Interviewer: How does an antibody grip a site where oily rings lie among charged and hydrogen-bonding groups, many of them on loops? That is the problem posed by this MmcQ/YjbR family DNA-binding protein from Bacillota.

The target sequence: MNKKELAAHCLTQTGAREDYPFGPDPLVMKVASKMFALISDEGGFDNIALKCEPETAYLLRQQYAAVKPGYHLNKQHWNTVVMDGTVPDEEIRAMIDHSYALVARKLTRAEKQSLGL

The starting antibody Fv: VH: EVQLVQSGAEVKKPGSSVKVSCKASGGDLSIYFVSWVRQAPGQGLEWMGGILVLFDEINYAQKFQGRVTITADESTSTAYMELSSLRSEDTAVYYCAREDFKDNQYDSWGQGTLVTVSS VL: NFMLTQPHSVSESPGKTVTISCTRSSGSIDEGYLYWYQQRPGSAPTTVIYRYDKRPSGVPDRFSGSIDSSSNSASLTISGLKTEDEADYYCQSESYYTNDRVFGGGTKLTVL

Folding the sequences together gives this model.
């Protein structure tokens, strides 16, 4: 998947929106006030930072060389996935869905209600 | 152009807590990683933790896990570091430093806050 | 985790070149970005090198950084030494697997 395809999948999530607090790169994907994905093209490959449970995050890093500790983020809870073709697209989509779910679960009751969650 | 202005020096007793503030003047903290770094008298620099305000992401050094609390207030462009259960070896100058998210350089350091822990 | 080892002190004459080493004890020197800070007495540190070899705006090009994977080390090189370069210098790197940022012990540079 490329940056455009990653963003398109993120936007299928309820209440997801793009934000550009750093200019065109990196792209921040939010639900309410919270980030659930960070999309960048540093290092010659598109990449996406995604939230994950610490044990699952560690196991994914062992399984895939393209899955690295989240840069600038809490490395216990965030992985960076490099789009080098070694992680199957369906698994990347599942990681996006999981990151969204973890972040959305932590929204306030008012935020959830206003988004129909 | 950005100046990080820290709260004034403090004298504390062992077992108490201290909360140091770091206010951005002429800029914004929301898109920056803000680190807290301390330096005991005659000693080197020691990283304590940091916060990326925009994402509410907080990282603590393993040594300080459980004793340090780092927070920020976006509305006042102020970051805070609170250190609990103070000991005499916590006597140090405490610095805040702002890291540019994109380039990872510390582009501004606070003036430092001396915390003295004595009985 | 890992340690960054620096010489305790170095000295050199004005106009000469000095190199300050920073050796990483475990993991690769290139697995986390490396930075160099200058601290004059009584002052906050300032960045002189970021991301191994890059200079912030306003830092003279006589300051340069490099890494050497074979010795698992980084170096700060200061050419054309000036008396105002007399300071403490710290390297700093990140842990690849944890949230820790690690400073070296510091090197006192004396310009005589």

Designer: It has to cover the nonpolar patches without leaving buried polar groups unpaired. All structures and binding effects here are computed, not measured. Numbering runs sequentially along each chain, without an antibody scheme.

Interviewer: Heavy-chain Phe101, in CDR-H3, rests against target Phe22, Leu38 and His72, with a backbone hydrogen bond to that histidine. Does F101V sacrifice binding strength?

Designer: Yes, predicted strength falls sharply, so the start remains the working design. No reliable binding pose emerges. Valine is probably too small to span those residues.

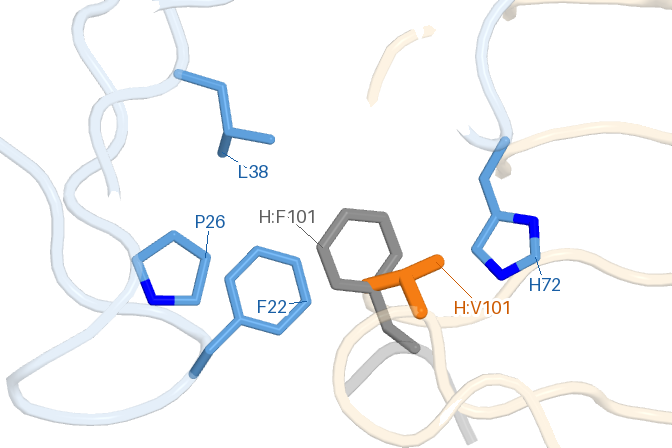
Heavy-chain F101V, with the old side chain gray, the new one orange, and target Phe22, Leu38 and His72 blue. Only one of the repeated predictions is pictured each time, with dashes for its possible hydrogen bonds; the text counts only contacts that most of the models share.

Interviewer: Light-chain Tyr96, in CDR-L3, lies against target Pro69. Where does Y96E stand relative to the working design?

Designer: Behind it in predicted binding. Glutamate only grazes target Pro69 and Lys75. Losing the ring against proline seems to outweigh a hydrogen bond gained between heavy-chain Asn59 and the backbone of target Asn74.

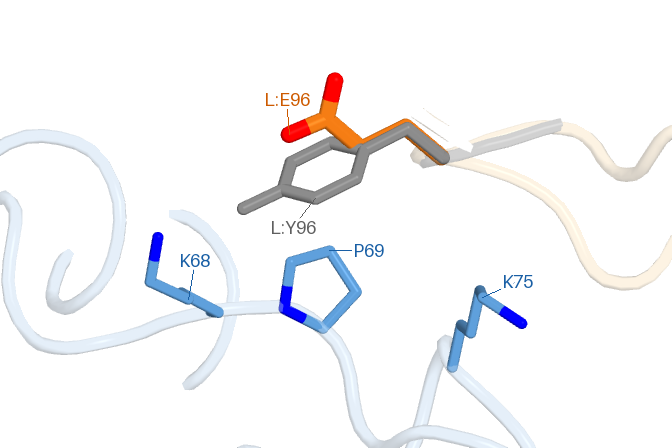
Light-chain Y96E with target Lys68, Pro69 and Lys75.

Interviewer: Heavy-chain Leu54, in CDR-H2, contacts target Pro21, while light-chain Tyr35, in CDR-L1, brushes target Tyr71. Is heavy-chain L54F + light-chain Y35F an upgrade or a downgrade?

Designer: Neither; it is predicted to be a sideways move, and is not kept. Heavy-chain Phe54 just reaches target Lys30, and light-chain Phe35 makes no consistent contact. Neither ring appears to add useful packing, though opposing effects could cancel.

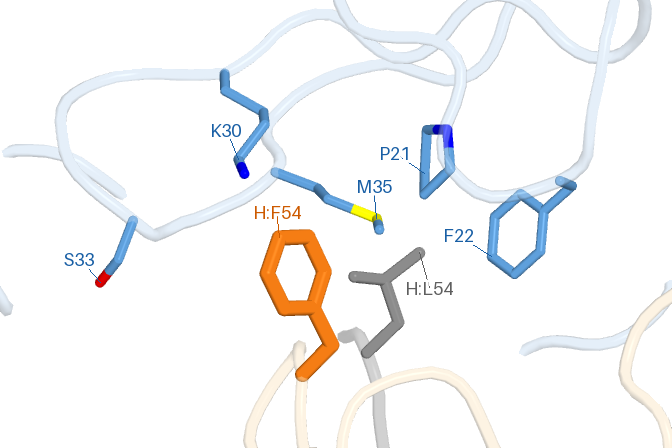
Heavy-chain L54F with target Pro21, Phe22 and Lys30.

Interviewer: Heavy-chain Asn104, in CDR-H3, hydrogen-bonds to target Tyr71 and His72 and leans on the latter. Does N104G sacrifice strength?

Designer: No, predicted strength improves, and this becomes the working design. Glycine hardly meets target His72, but light-chain Tyr96 gains a backbone hydrogen bond to target Lys75, and light-chain Asn99 bonds to target Gln76. Removing the side chain may let neighbouring loops settle better.

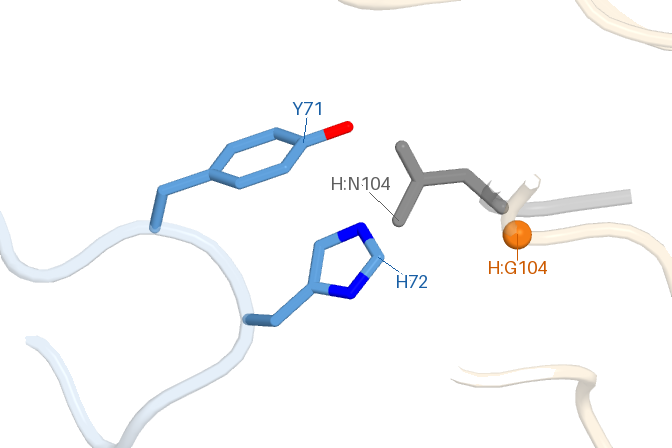
Heavy-chain N104G with target Tyr71 and His72.

Interviewer: Heavy-chain Glu57, in CDR-H2, now forms a salt bridge with target Lys51, and both hydrogen-bonds to and rests on target Trp78. Where does E57Y stand?

Designer: Far behind the working design, by prediction, with no dependable pose. Tyrosine removes the charge and adds bulk, which likely disrupts those pairings.

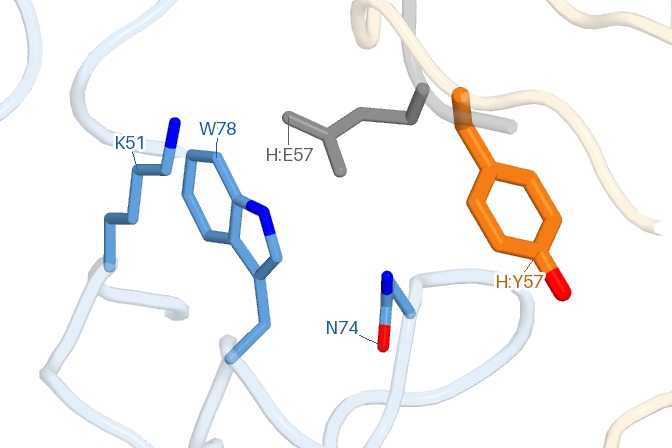
Heavy-chain E57Y with target Lys51, Asn74 and Trp78.

Interviewer: Light-chain Tyr96 meets target Pro69 and has that backbone bond to target Lys75. Is Y96L an upgrade or a downgrade?

Designer: A predicted downgrade. Leucine still contacts the proline, but backbone hydrogen bonds from heavy-chain Ile58 to target Asn74 and light-chain Ser95 to target Lys75 disappear, despite polar gains elsewhere. Nonpolar contact alone apparently cannot replace tyrosine's flat ring.

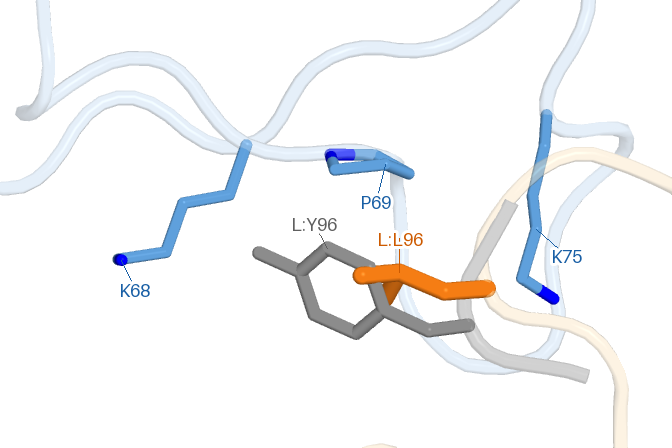
Light-chain Y96L with target Lys68, Pro69 and Lys75.

Interviewer: Heavy-chain Ile31, in CDR-H1, sits against target Phe22. Does I31Y cost binding strength?

Designer: Yes, the computed loss is large. Tyrosine covers target Pro21 and Phe22 and hydrogen-bonds to target Asp19 and Lys30. However, heavy-chain Phe101 loses its packing against target His72, and light-chain Ser95 and Thr98 lose their backbone bonds to target Lys75. The bigger residue may tilt the antibody away from that loop.

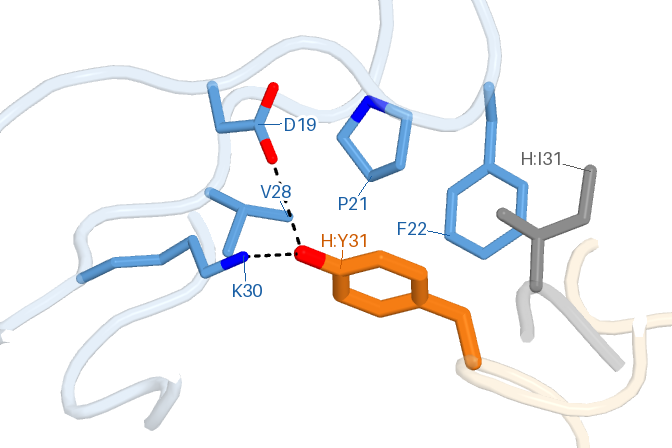
Heavy-chain I31Y with target Asp19, Pro21, Phe22 and Lys30.

Interviewer: Heavy-chain Asn59, in CDR-H2, nestles against target Asn74 and hydrogen-bonds to it. How does N59Y compare with the working design?

Designer: It trails far behind in predicted binding and has no trustworthy pose. A bulky ring probably cannot fit where the small amide pairs.

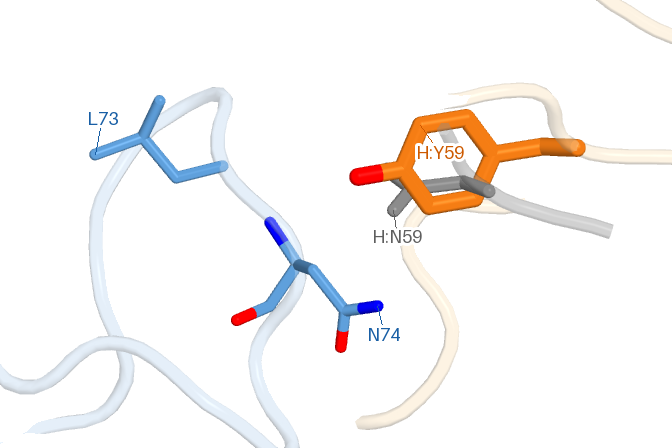
Heavy-chain N59Y with target Leu73 and Asn74.

Interviewer: Return to heavy-chain Glu57, the partner of target Lys51 and Trp78. Is E57D an upgrade or a downgrade?

Designer: A large predicted downgrade, with the pose left uncertain. Aspartate keeps the charge but is one carbon shorter. Together with the tyrosine result, this suggests that the position needs an acid with glutamate's reach.

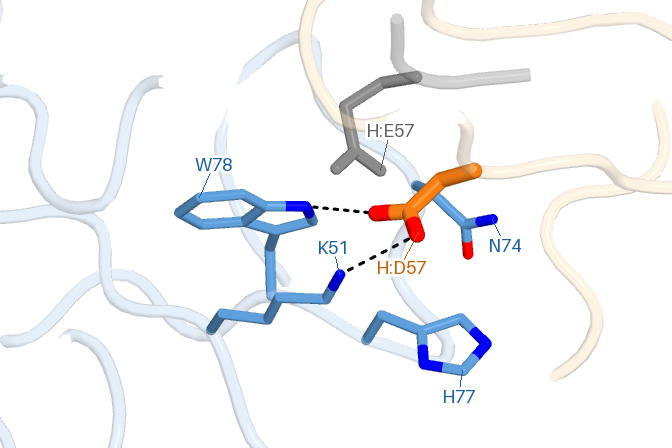
Heavy-chain E57D with target Lys51, Asn74 and Trp78.

Interviewer: Light-chain Asn99, in CDR-L3, touches target Asn74 and hydrogen-bonds to the target's Lys75 backbone and Gln76. Does N99H sacrifice strength?

Designer: Yes, a great deal of predicted strength, and no convincing pose remains. Histidine can hydrogen-bond too, but its ring presumably cannot reproduce the amide's geometry.

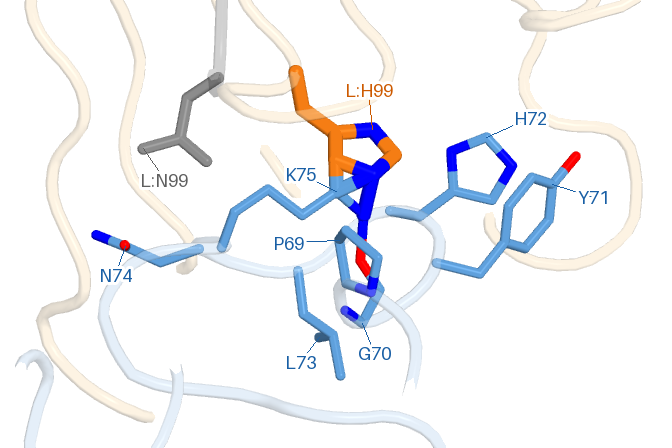
Light-chain N99H with the target stretch from Pro69 to Lys75.

Interviewer: Heavy-chain Leu54 contacts target Pro21 and Phe22. Heavy-chain Lys102, in CDR-H3, lies along that phenylalanine and hydrogen-bonds to its backbone. Where does L54I + K102I stand?

Designer: Ahead in predicted binding, so both edits join the working design. Heavy-chain Ile54 only skims target Pro21 and Ser33, while heavy-chain Ile102 presses against target Phe22 and Pro26. Heavy-chain Phe101 loses its packing on target Leu38. A nonpolar residue may suit the phenylalanine and proline better than lysine does, but neither edit can be credited alone.

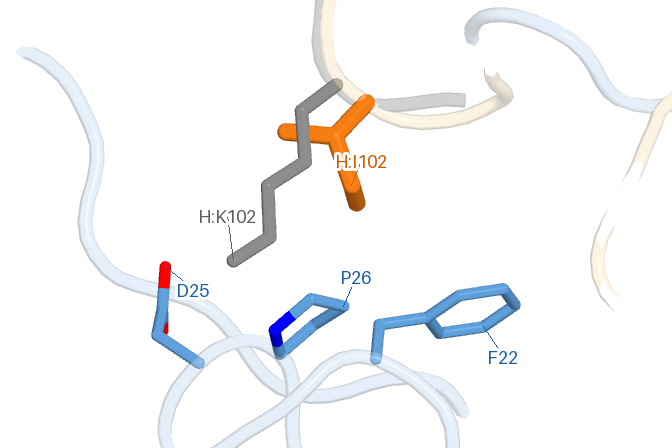
Heavy-chain K102I with target Phe22, Asp25 and Pro26.

Interviewer: In this working design, light-chain Tyr96 still engages target Pro69 and Lys75. Is Y96E an upgrade or a downgrade here?

Designer: Again a predicted downgrade. Glutamate scarcely reaches either residue, and backbone bonds to target His72 and Lys75 are lost, although light-chain Glu94 gains a salt bridge to that lysine. The tyrosine ring may help hold the surrounding contacts in place.

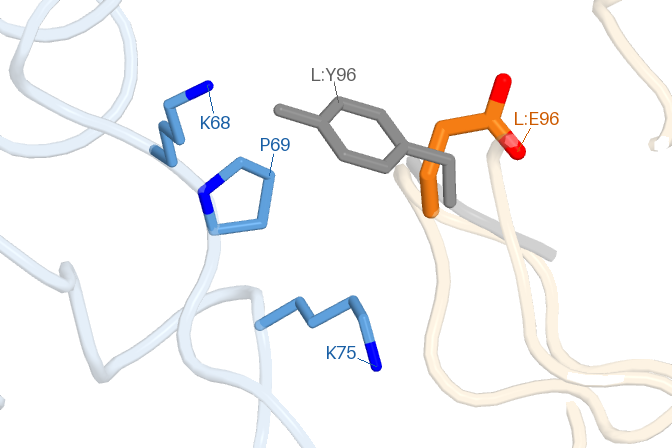
Light-chain Y96E with target Lys68, Pro69 and Lys75.

Interviewer: Light-chain Glu94, in CDR-L3, makes only glancing contact with target Tyr71 and His72. Does E94L give up binding strength?

Designer: Yes, modelled strength drops steeply. Leucine settles on target Tyr71 and some contacts form elsewhere, but heavy-chain Asn59 loses packing and a hydrogen bond with target Asn74, and heavy-chain Phe101 loses its backbone bond to target His72. Despite its light contact, glutamate may support this polar network.

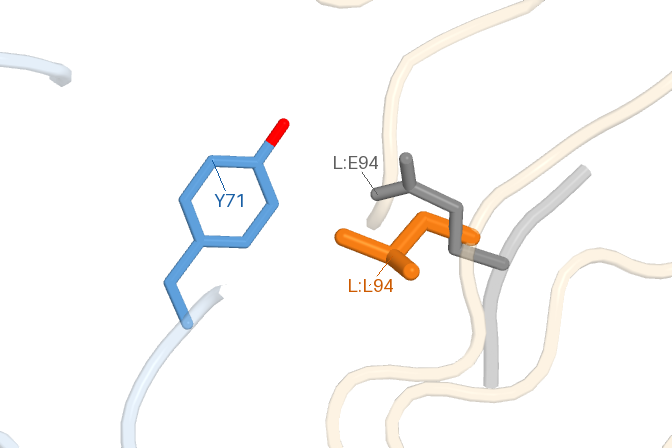
Light-chain E94L with target Tyr71, the old binder overlaid on the new pose.

Interviewer: Light-chain Asn99 now rests on target Asn74 and hydrogen-bonds to it, as well as to the target's Gln76 and Lys75 backbone. Where does N99F stand?

Designer: Far behind the working design in predicted binding. Phenylalanine lies against target His72, Leu73 and Asn74, but the pose shifts. Although new contacts appear, heavy-chain Ile58 loses its backbone bond to target Asn74, and heavy-chain Asn59 loses its packing there. As with histidine, a ring seems a poor substitute for the compact amide.

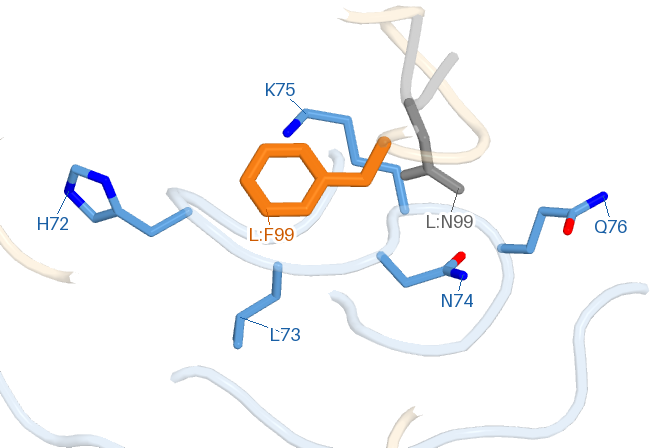
Light-chain N99F with the target stretch from His72 to Gln76.

Interviewer: Heavy-chain Phe33, in CDR-H1, has no consistent target contact. Is F33I an upgrade or a downgrade?

Designer: A predicted upgrade, and it is kept. Isoleucine merely brushes target His72, but heavy-chain Phe101 regains target Leu38, heavy-chain Ile102 adds a backbone bond to target Tyr71, and light-chain Glu94 closes against target His72. Light-chain Asn99 lets go of target Asn74. The smaller side chain probably gives its neighbours room to fit.

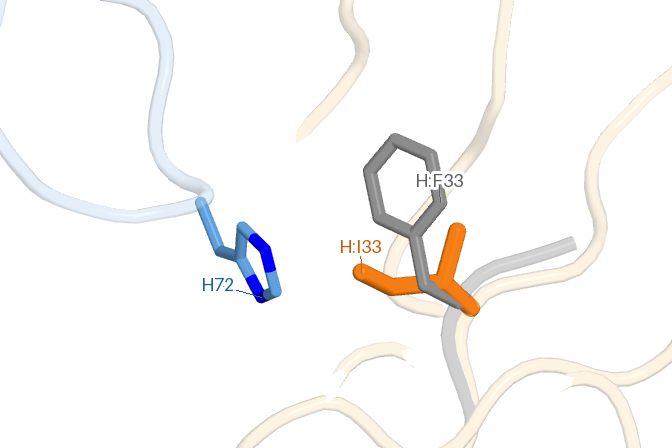
Heavy-chain F33I with target His72.

Interviewer: Which design comes out best overall?

Designer: The one carrying heavy-chain F33I + L54I + K102I + N104G, with the light chain unchanged. It is predicted to bind far better than the start, and its interface is modelled with confidence.

Its sequence: VH: EVQLVQSGAEVKKPGSSVKVSCKASGGDLSIYIVSWVRQAPGQGLEWMGGILVIFDEINYAQKFQGRVTITADESTSTAYMELSSLRSEDTAVYYCAREDFIDGQYDSWGQGTLVTVSS VL: NFMLTQPHSVSESPGKTVTISCTRSSGSIDEGYLYWYQQRPGSAPTTVIYRYDKRPSGVPDRFSGSIDSSSNSASLTISGLKTEDEADYYCQSESYYTNDRVFGGGTKLTVL

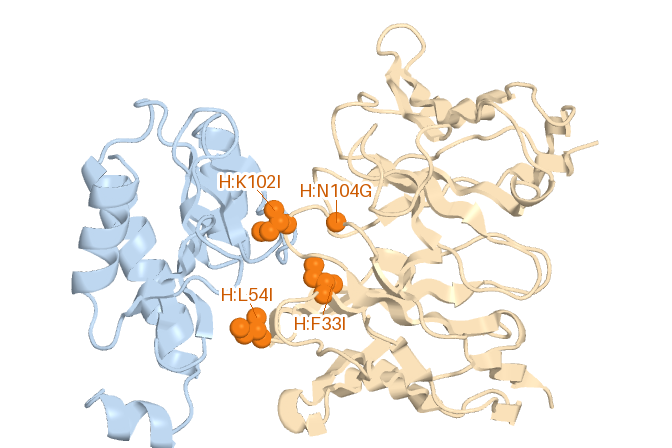
The final complex, with the target pale blue, the binder pale orange, and side chains that differ from the start as orange spheres.

Interviewer: What does this target want from a binder?

Designer: The predictions favor nonpolar cover around target Phe22, supplied by heavy-chain Ile31, Leu52, Phe55, Phe101 and Ile102, with a large ring at position 101. They also favor precisely sized polar partners: heavy-chain Glu57 for target Trp78, heavy-chain Asn59 for target Asn74, light-chain Glu94 for target His72, and light-chain Asn99 for the target's Lys75 backbone and Gln76. Light-chain Tyr96 is preferred against target Pro69, while backbone bonds from heavy-chain Ile58 and light-chain Ser95 and Thr98 hold target Asn74 and Lys75.

Smaller residues are favored at heavy-chain positions 33 and 104. The predictions argue against rings at heavy-chain 31, 57 and 59 or light-chain 99, against shortening heavy-chain Glu57, and against leucine at light-chain 94. Above all, they disfavor local contacts bought at the expense of the hydrogen bonds along the target loop from His72 to Lys75.